Student: What is the target, and where does the binder sit on it?

Tutor: It is a DUF1902 domain-containing protein from Candidatus Kaiserbacteria, possibly just one domain. The site is largely helical, with neighbouring strand and loop residues.

Student: The binder is a 118-residue nanobody, and these are the sequences.

Target: MNTFEKGTVKILLYKDTESGVWYGSALEFNLTVDGDDREVVFLELSRAIKDYIVSAREIGSAALLNQEADPDLLALWYAHSENRALATPSPYTPYLAGTESIAHG

Starting binder: QVQLQESGGGLVQAGGSLRLSCAASGTLSGLVFSGWYRQAPGKERELVAGILGGGGTTYADSVKSRFTISRDNAKNTVYLQMNSLKPEDTAVYYCAALIRGRGNRIYWGQGTQVTVSS

Predicted complex (target, then binder):
């Protein structure tokens, strides 16, 4: 369980197979950024995560850091991180499944 | 820009009920969090109840089971139903919203007074 000063968030970098648009998501934050360039999206996600944690501290609710993740993205995260195929096809192609630290800023 | 306006405050006897409303004007795309805070004289503002964009709720321990937060997306309005009110619930109640756009923005209402007499 994440606090304002400790924990991790799952990150997923993925592409919509049909549109070709890149996405980056922080799963327990339900935070998503998008763009045309994979590396720019990753950088923007990293910055968005830091800003989000600052906002959560200002709001004063750790619930913002411990949301229920989208089950389809979570399944994709586990499948990619464990190098396994999904039981059903996804509209997204995963590129990175990792974590980011919530450690002090 | 988003503007928040609280209503529904007033004077009520202990044990009574009030329903606060927070109507939002302006664009609400990117709503991450809506919440009610309160501030009594000489005290710091505290989060009373919050609702996430996805619907999850959180409550301060002092109001748990007595207060209920809800959101009507069609009306862009967040409600705080306050039951079994106690004199210690007396405060100015503020609504707030966290909106994610180009950056994160927190918007505050002007506040509504709730006074609970014993």
């Amino acid at each position: 369980m994440n606090t304002f000063e400790k924990g991790t968030v799952k990150i997923l970098l993925y592409k919509d197979t049909e549109s070709g648009v890149w996405y980056g998501s922080a799963l327990e934050f339900n935070l998503t950024v998008d763009g045309d360039d994979r590396e720019v999206v990753f950088l923007e996600l990293s910055r968005a995560i830091k800003d989000y944690i600052v906002s959560a501290r200002e709001i004063g609710s750790a619930a913002l850091l411990n949301q229920e993740a989208d089950p389809d993205l979570l399944a994709l995260w586990y499948a990619h991180s464990e190098n396994r195929a999904l039981a059903t096809p996804s509209p997204y192609t995963p590129y990175l499944a990792g974590t980011e630290s919530i450690a002090h800023g | 820009q988003v503007q928040l306006q609280e209503s529904g405050g007033g004077l009520v006897q202990a044990g009574g009920s009030l329903r606060l409303s927070c109507a939002a004007s302006g664009t609400l795309s990117g709503l991450v969090f809506s919440g009610w805070y309160r501030q009594a004289p000489g005290k710091e503002r505290e989060l009373v109840a919050g609702i996430l964009g996805g619907g999850g709720t959180t409550y301060a321990d002092s109001v748990k089971s007595r207060f209920t937060i809800s959101r009507d997306n069609a009306k862009n309005t967040v409600y705080l139903q306050m039951n079994s009110l106690k004199p210690e619930d007396t405060a100015v109640y503020y609504c707030a919203a966290l909106i994610r756009g180009r950056g994160n923005r927190i918007y505050w209402g002007q506040g509504t007074q709730v006074t609970v007499s014993s």

Tutor: Numbering runs sequentially along each chain, without an antibody scheme. All structures and binding outcomes here are predictions, with no measurements behind them. Each trial makes its swaps on the template, the best design so far.

Student: Would the variant with F33Y and G103R be preferred over the starting binder?

Tutor: Yes, it is predicted to bind better and becomes the template. In CDR1, Y33 lies against target I59, S61 and L64, as F33 does, while R103 in CDR3 finds no lasting partner here. Binder Y37 and A96 gain packing against I59, and binder L98 trades I59 for L64. The fit may be snugger, but neither swap can be credited alone.

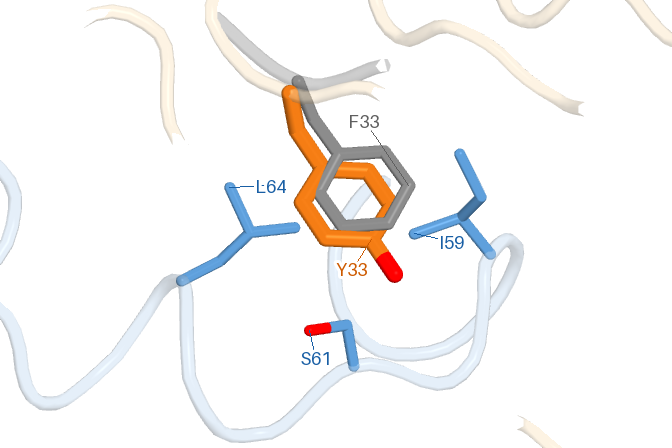
F33Y beside target I59, S61 and L64, with the old side chain gray, the new one orange and target residues blue. The close-ups each come from a single predicted structure, whose polar contacts are dashed; a bond that most other predictions lack is treated as absent in the text.

Student: How does predicted affinity change with Y33G?

Tutor: It falls sharply. Glycine removes the ring covering target I59, S61 and L64, and no reliable binding arrangement emerges. That largely nonpolar patch probably needs the cover.

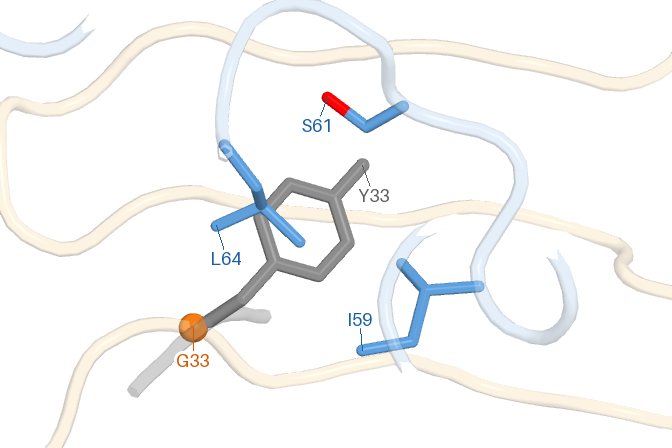
Y33G with target I59, S61 and L64.

Student: Does L98R raise, lower or preserve binding?

Tutor: It lowers predicted binding greatly. Binder L98, in CDR3, rests against target S55 and L64; with arginine, the binder's placement becomes uncertain. A long, charged side chain plausibly fits badly where leucine sits.

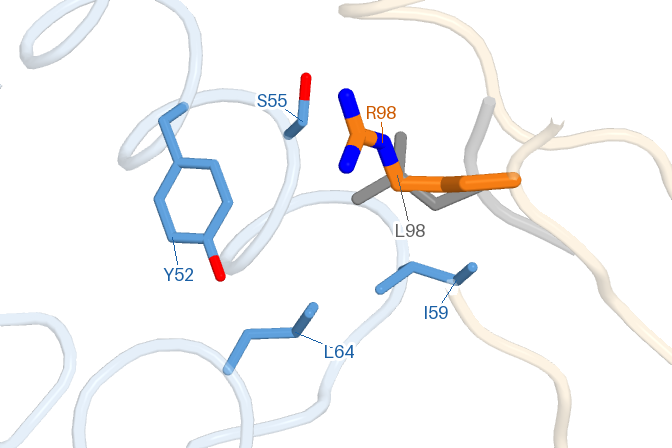
L98R, overlaid on the earlier design's pose, with target Y52, S55, I59 and L64.

Student: How does L98V with N104D compare with the template?

Tutor: It probably underperforms by a wide margin, with no dependable complex predicted. Valine shortens the side chain reaching target S55 and L64. Aspartate puts a negative charge where binder N104 hydrogen-bonds to S55, near the target's acidic D51. Either swap, or both, could be responsible.

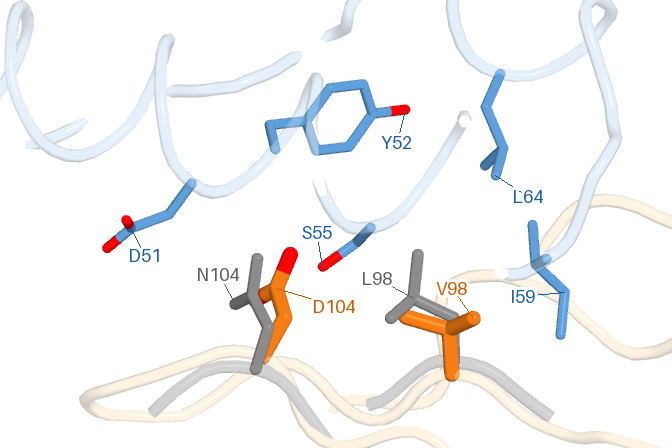
L98V and N104D with target D51, Y52, S55, I59 and L64.

Student: Is binding diminished with R100G?

Tutor: Yes, predicted binding is diminished. R100, in CDR3, leans on L31 in a target strand, and glycine keeps no consistent contact. A new salt bridge between binder R102 and target E44 apparently fails to compensate. Arginine's long carbon stem can serve as packing surface, which may be its value here.

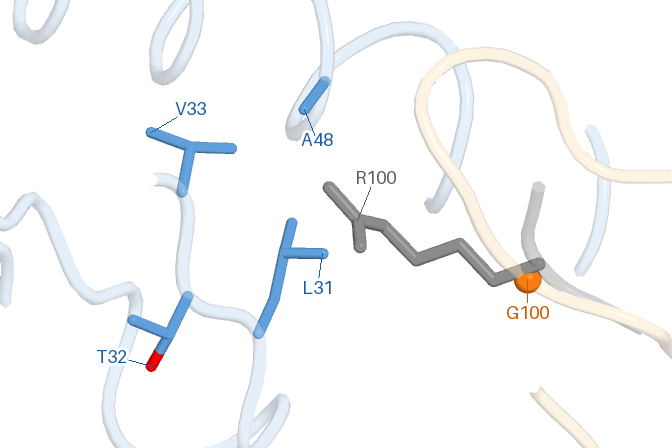
R100G with target L31, T32, V33 and A48.

Student: Would N104R be preferred over the template?

Tutor: No, the template is predicted to bind far better. Arginine replaces the asparagine that hydrogen-bonds to target S55, and the binder no longer settles convincingly. Its length or charge may be hard to accommodate, even with target D51 nearby.

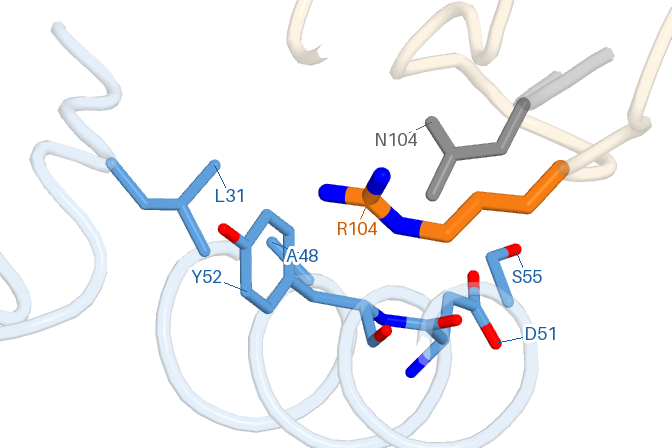
N104R with target L31, A48, D51, Y52 and S55.

Student: What happens to predicted affinity with L98D?

Tutor: It drops steeply, leaving no trustworthy pose. Aspartate is branched like leucine, but burying its charge against target S55 and L64 would cost favorable interactions with water. With both charges faring badly, this position seems to need a nonpolar side chain.

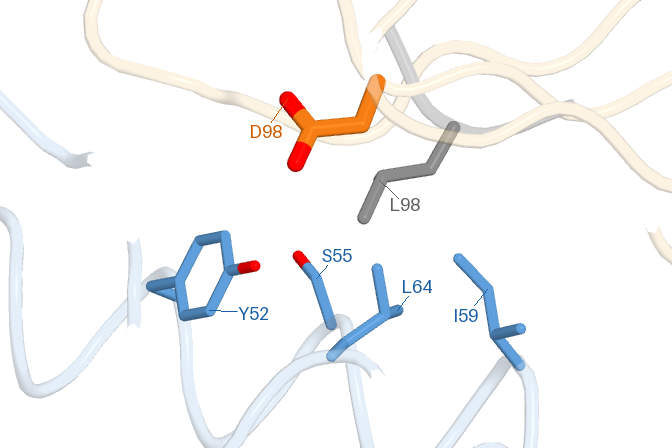
L98D with target Y52, S55, I59 and L64.

Student: Does Y33L raise, lower or preserve binding?

Tutor: It lowers predicted binding substantially, and the docking is unresolved. Leucine is hydrophobic but lacks the broad, flat face that tyrosine offers target I59, S61 and L64. Hydrophobicity alone appears insufficient.

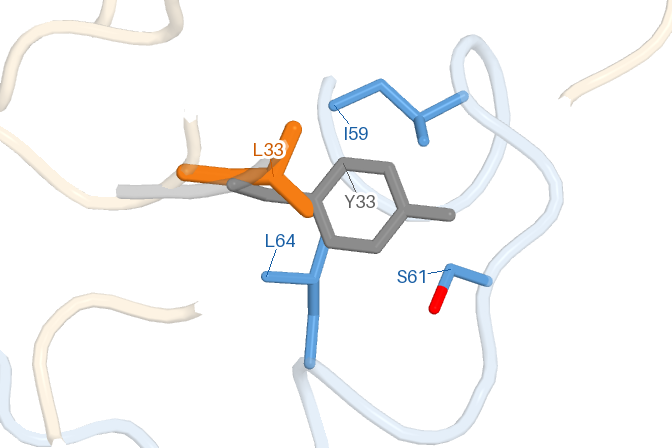
Y33L with target I59, S61 and L64.

Student: How does L52Y on the binder compare with the template?

Tutor: It probably underperforms badly. Binder L52, in CDR2, nestles against target L64 and Q67, whereas the tyrosine variant has no credible placement. A larger, rigid ring may not fit that space.

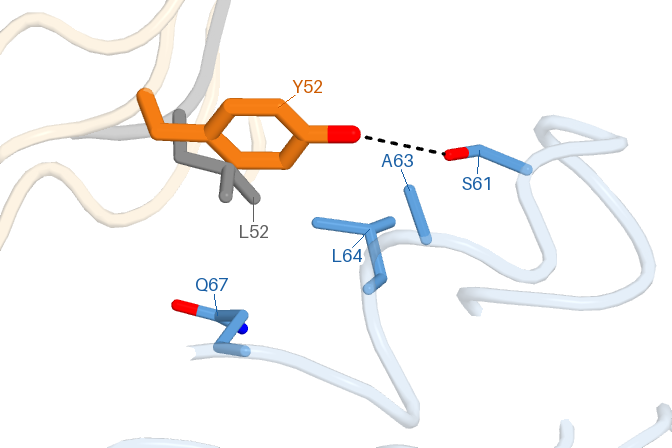
Binder L52Y with target S61, A63, L64 and Q67.

Student: Is binding diminished with L52S?

Tutor: Yes, severely in the prediction, and again no clear pose forms. Small, polar serine offers little of leucine's surface to target L64 and Q67. Together with the tyrosine result, this suggests a need for a medium-sized hydrophobic group.

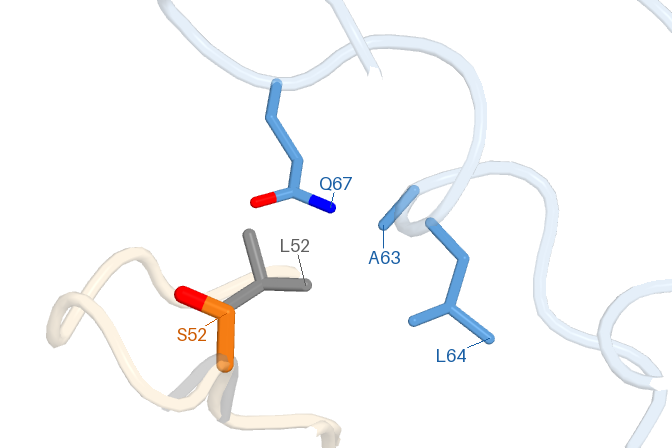
L52S, overlaid on the earlier design's pose, with target A63, L64 and Q67.

Student: Would T58S be preferred over the template?

Tutor: Yes, it is expected to bind better, so the template now carries S58 along with Y33 and R103. In CDR2, T58 presses against target A63, while serine, a methyl group smaller, only grazes it. The contacts do not explain the gain.

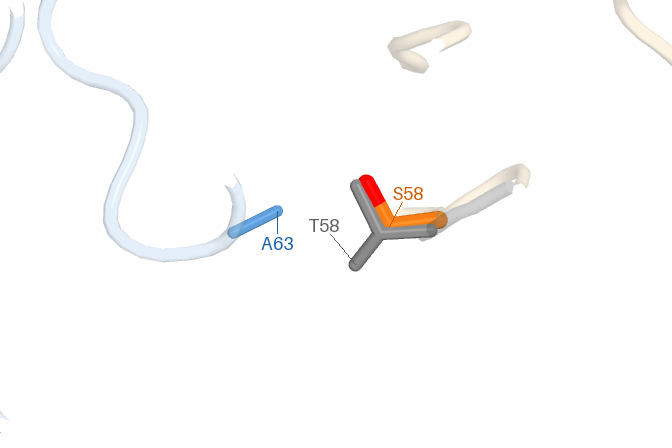
T58S with target A63.

Student: How does predicted affinity change with Y33S and L52F together?

Tutor: It falls a long way, and the binder adopts a different pose. Binder position 33 leaves target I59, S61 and L64, and its serine just brushes target N30 and L31. Binder position 52 leaves L64 and Q67, and its phenylalanine meets N30. The original grip seems lost, though the swaps' effects cannot be separated.

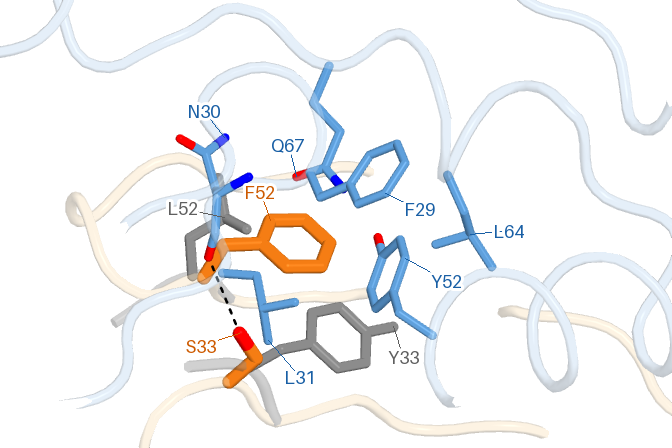
Y33S and L52F, with the old binder overlaid on the new pose, near target F29, N30, L31, Y52, L64 and Q67.

Student: Does I106Y raise, lower or preserve binding?

Tutor: It lowers predicted binding drastically. I106, in CDR3, fits against E58 and I59 on the target helix, and with tyrosine the complex is poorly defined. The ring may be too bulky for a spot suited to compact isoleucine.

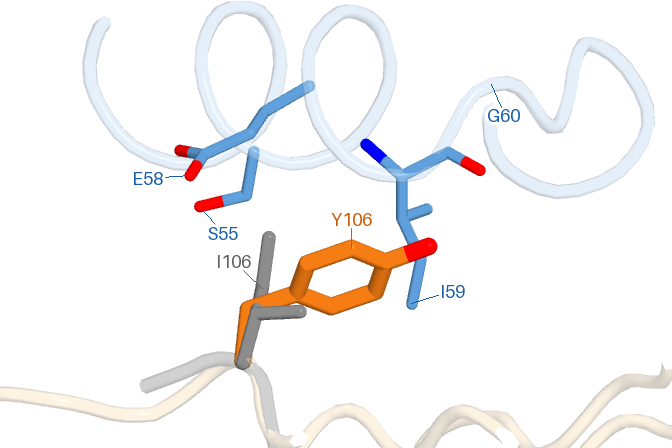
I106Y, overlaid on the earlier design's pose, with target S55, E58, I59 and G60.

Student: How does A97L compare with the template?

Tutor: It probably underperforms. At this CDR3 position, alanine and leucine both make only glancing contact with target I59, so the contacts leave the loss unexplained. Extra bulk might disturb the binder's own packing.

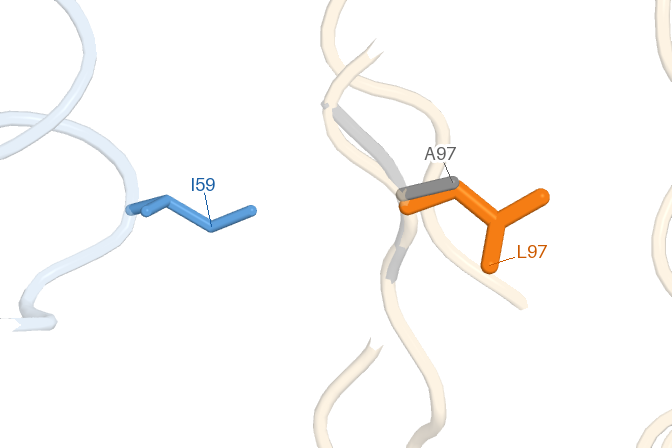
A97L with target I59.

Student: Is binding diminished with L52V plus I106Y?

Tutor: Yes, predicted binding is much diminished, with no reliable pose. Valine shortens the reach toward target L64 and Q67, and tyrosine again replaces the isoleucine beside target E58 and I59. Since I106Y is very damaging alone, this says little about valine, except that it brings no rescue.

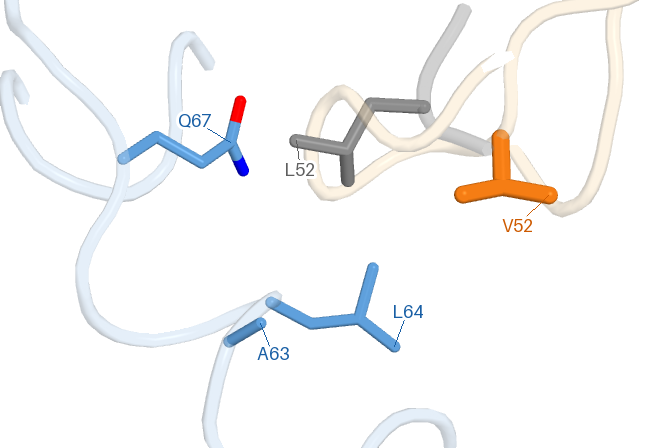
L52V with target A63, L64 and Q67.

Student: Would Y33V be preferred over the template?

Tutor: No, the template is predicted to bind far better, and the variant's placement is uncertain. Valine presumably cannot span target I59, S61 and L64. Only phenylalanine and tyrosine at binder position 33 have supported this pose, which points to a need for an aromatic ring.

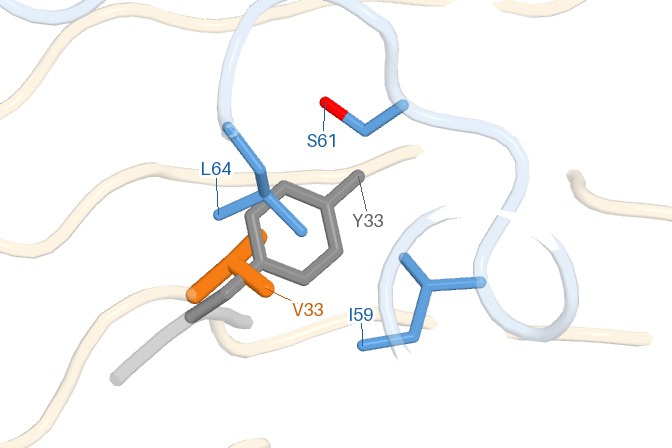
Y33V with target I59, S61 and L64.

Student: What happens to predicted affinity with N104F?

Tutor: It rises, and F104 joins the template. Asparagine hydrogen-bonds to target S55 and the backbone of D51; phenylalanine gives that up and lies against target D51 and Y52. Burying a ring against the helix may be worth more than those bonds, for which water competes. Arginine's poor showing suggests that bulk alone is not enough.

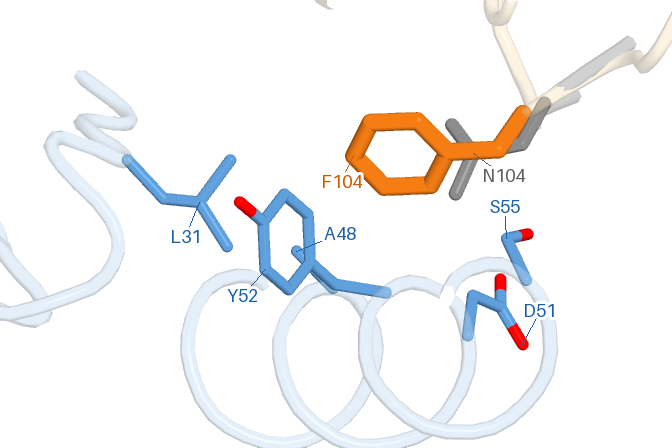
N104F with target L31, A48, D51, Y52 and S55.

Student: Does L98G raise, lower or preserve binding?

Tutor: It lowers predicted binding heavily, and no convincing complex remains. Glycine removes the side chain touching target S55 and L64, probably leaving a gap and loosening CDR3. Like the other replacements here, it lacks leucine's combination of reach and nonpolar surface.

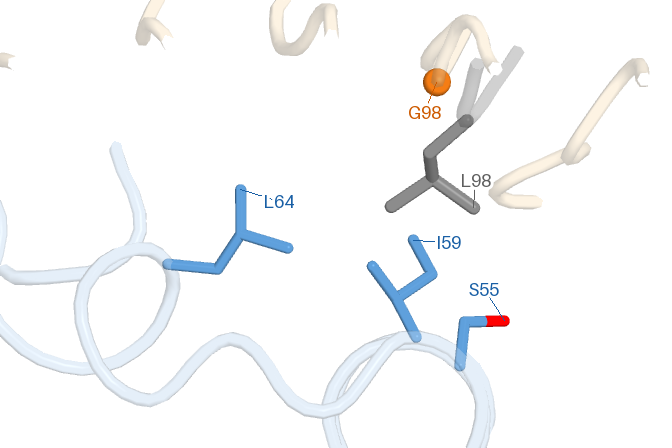
L98G with target S55, I59 and L64.

Student: Which design is best overall?

Tutor: The one carrying F33Y, T58S, G103R and N104F. It is predicted to bind far better than the starting nanobody, with a confidently modelled interface.

Final binder: QVQLQESGGGLVQAGGSLRLSCAASGTLSGLVYSGWYRQAPGKERELVAGILGGGGTSYADSVKSRFTISRDNAKNTVYLQMNSLKPEDTAVYYCAALIRGRRFRIYWGQGTQVTVSS

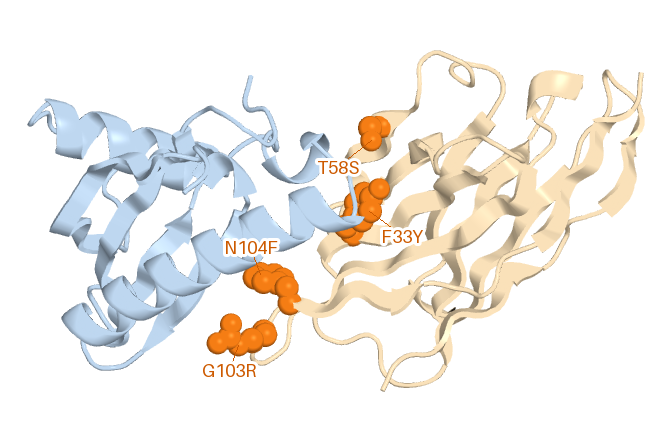
The whole final complex, with the target pale blue, the binder pale orange and side chains that differ from the start as orange spheres.

Student: So what does this target want from a binder?

Tutor: The predictions favor closely fitted, mostly nonpolar cover around target I59 and L64. That means an aromatic ring at binder 33, leucines at binder 52 and 98, and isoleucine at binder 106 against target S55, E58 and I59. Binder A96 and framework Y37 also meet I59, with Y37 hydrogen-bonding to its backbone, though neither is varied in these trials.

Further along the helix, they favor phenylalanine at binder 104 against target D51 and Y52. Binder R100 is worth keeping: in the final model it contacts target L31 and hydrogen-bonds to the backbone of T32. Binder R103 there forms a salt bridge with target D51 but also sits near the like-charged R47, and its own contribution is never isolated. Serine is preferred to threonine at binder 58, for unclear reasons.

On the binder, the predictions argue against smaller, nonaromatic residues at 33, charge or glycine at 98, tyrosine or serine at 52, tyrosine at 106, arginine at 104, leucine at 97 and glycine at 100.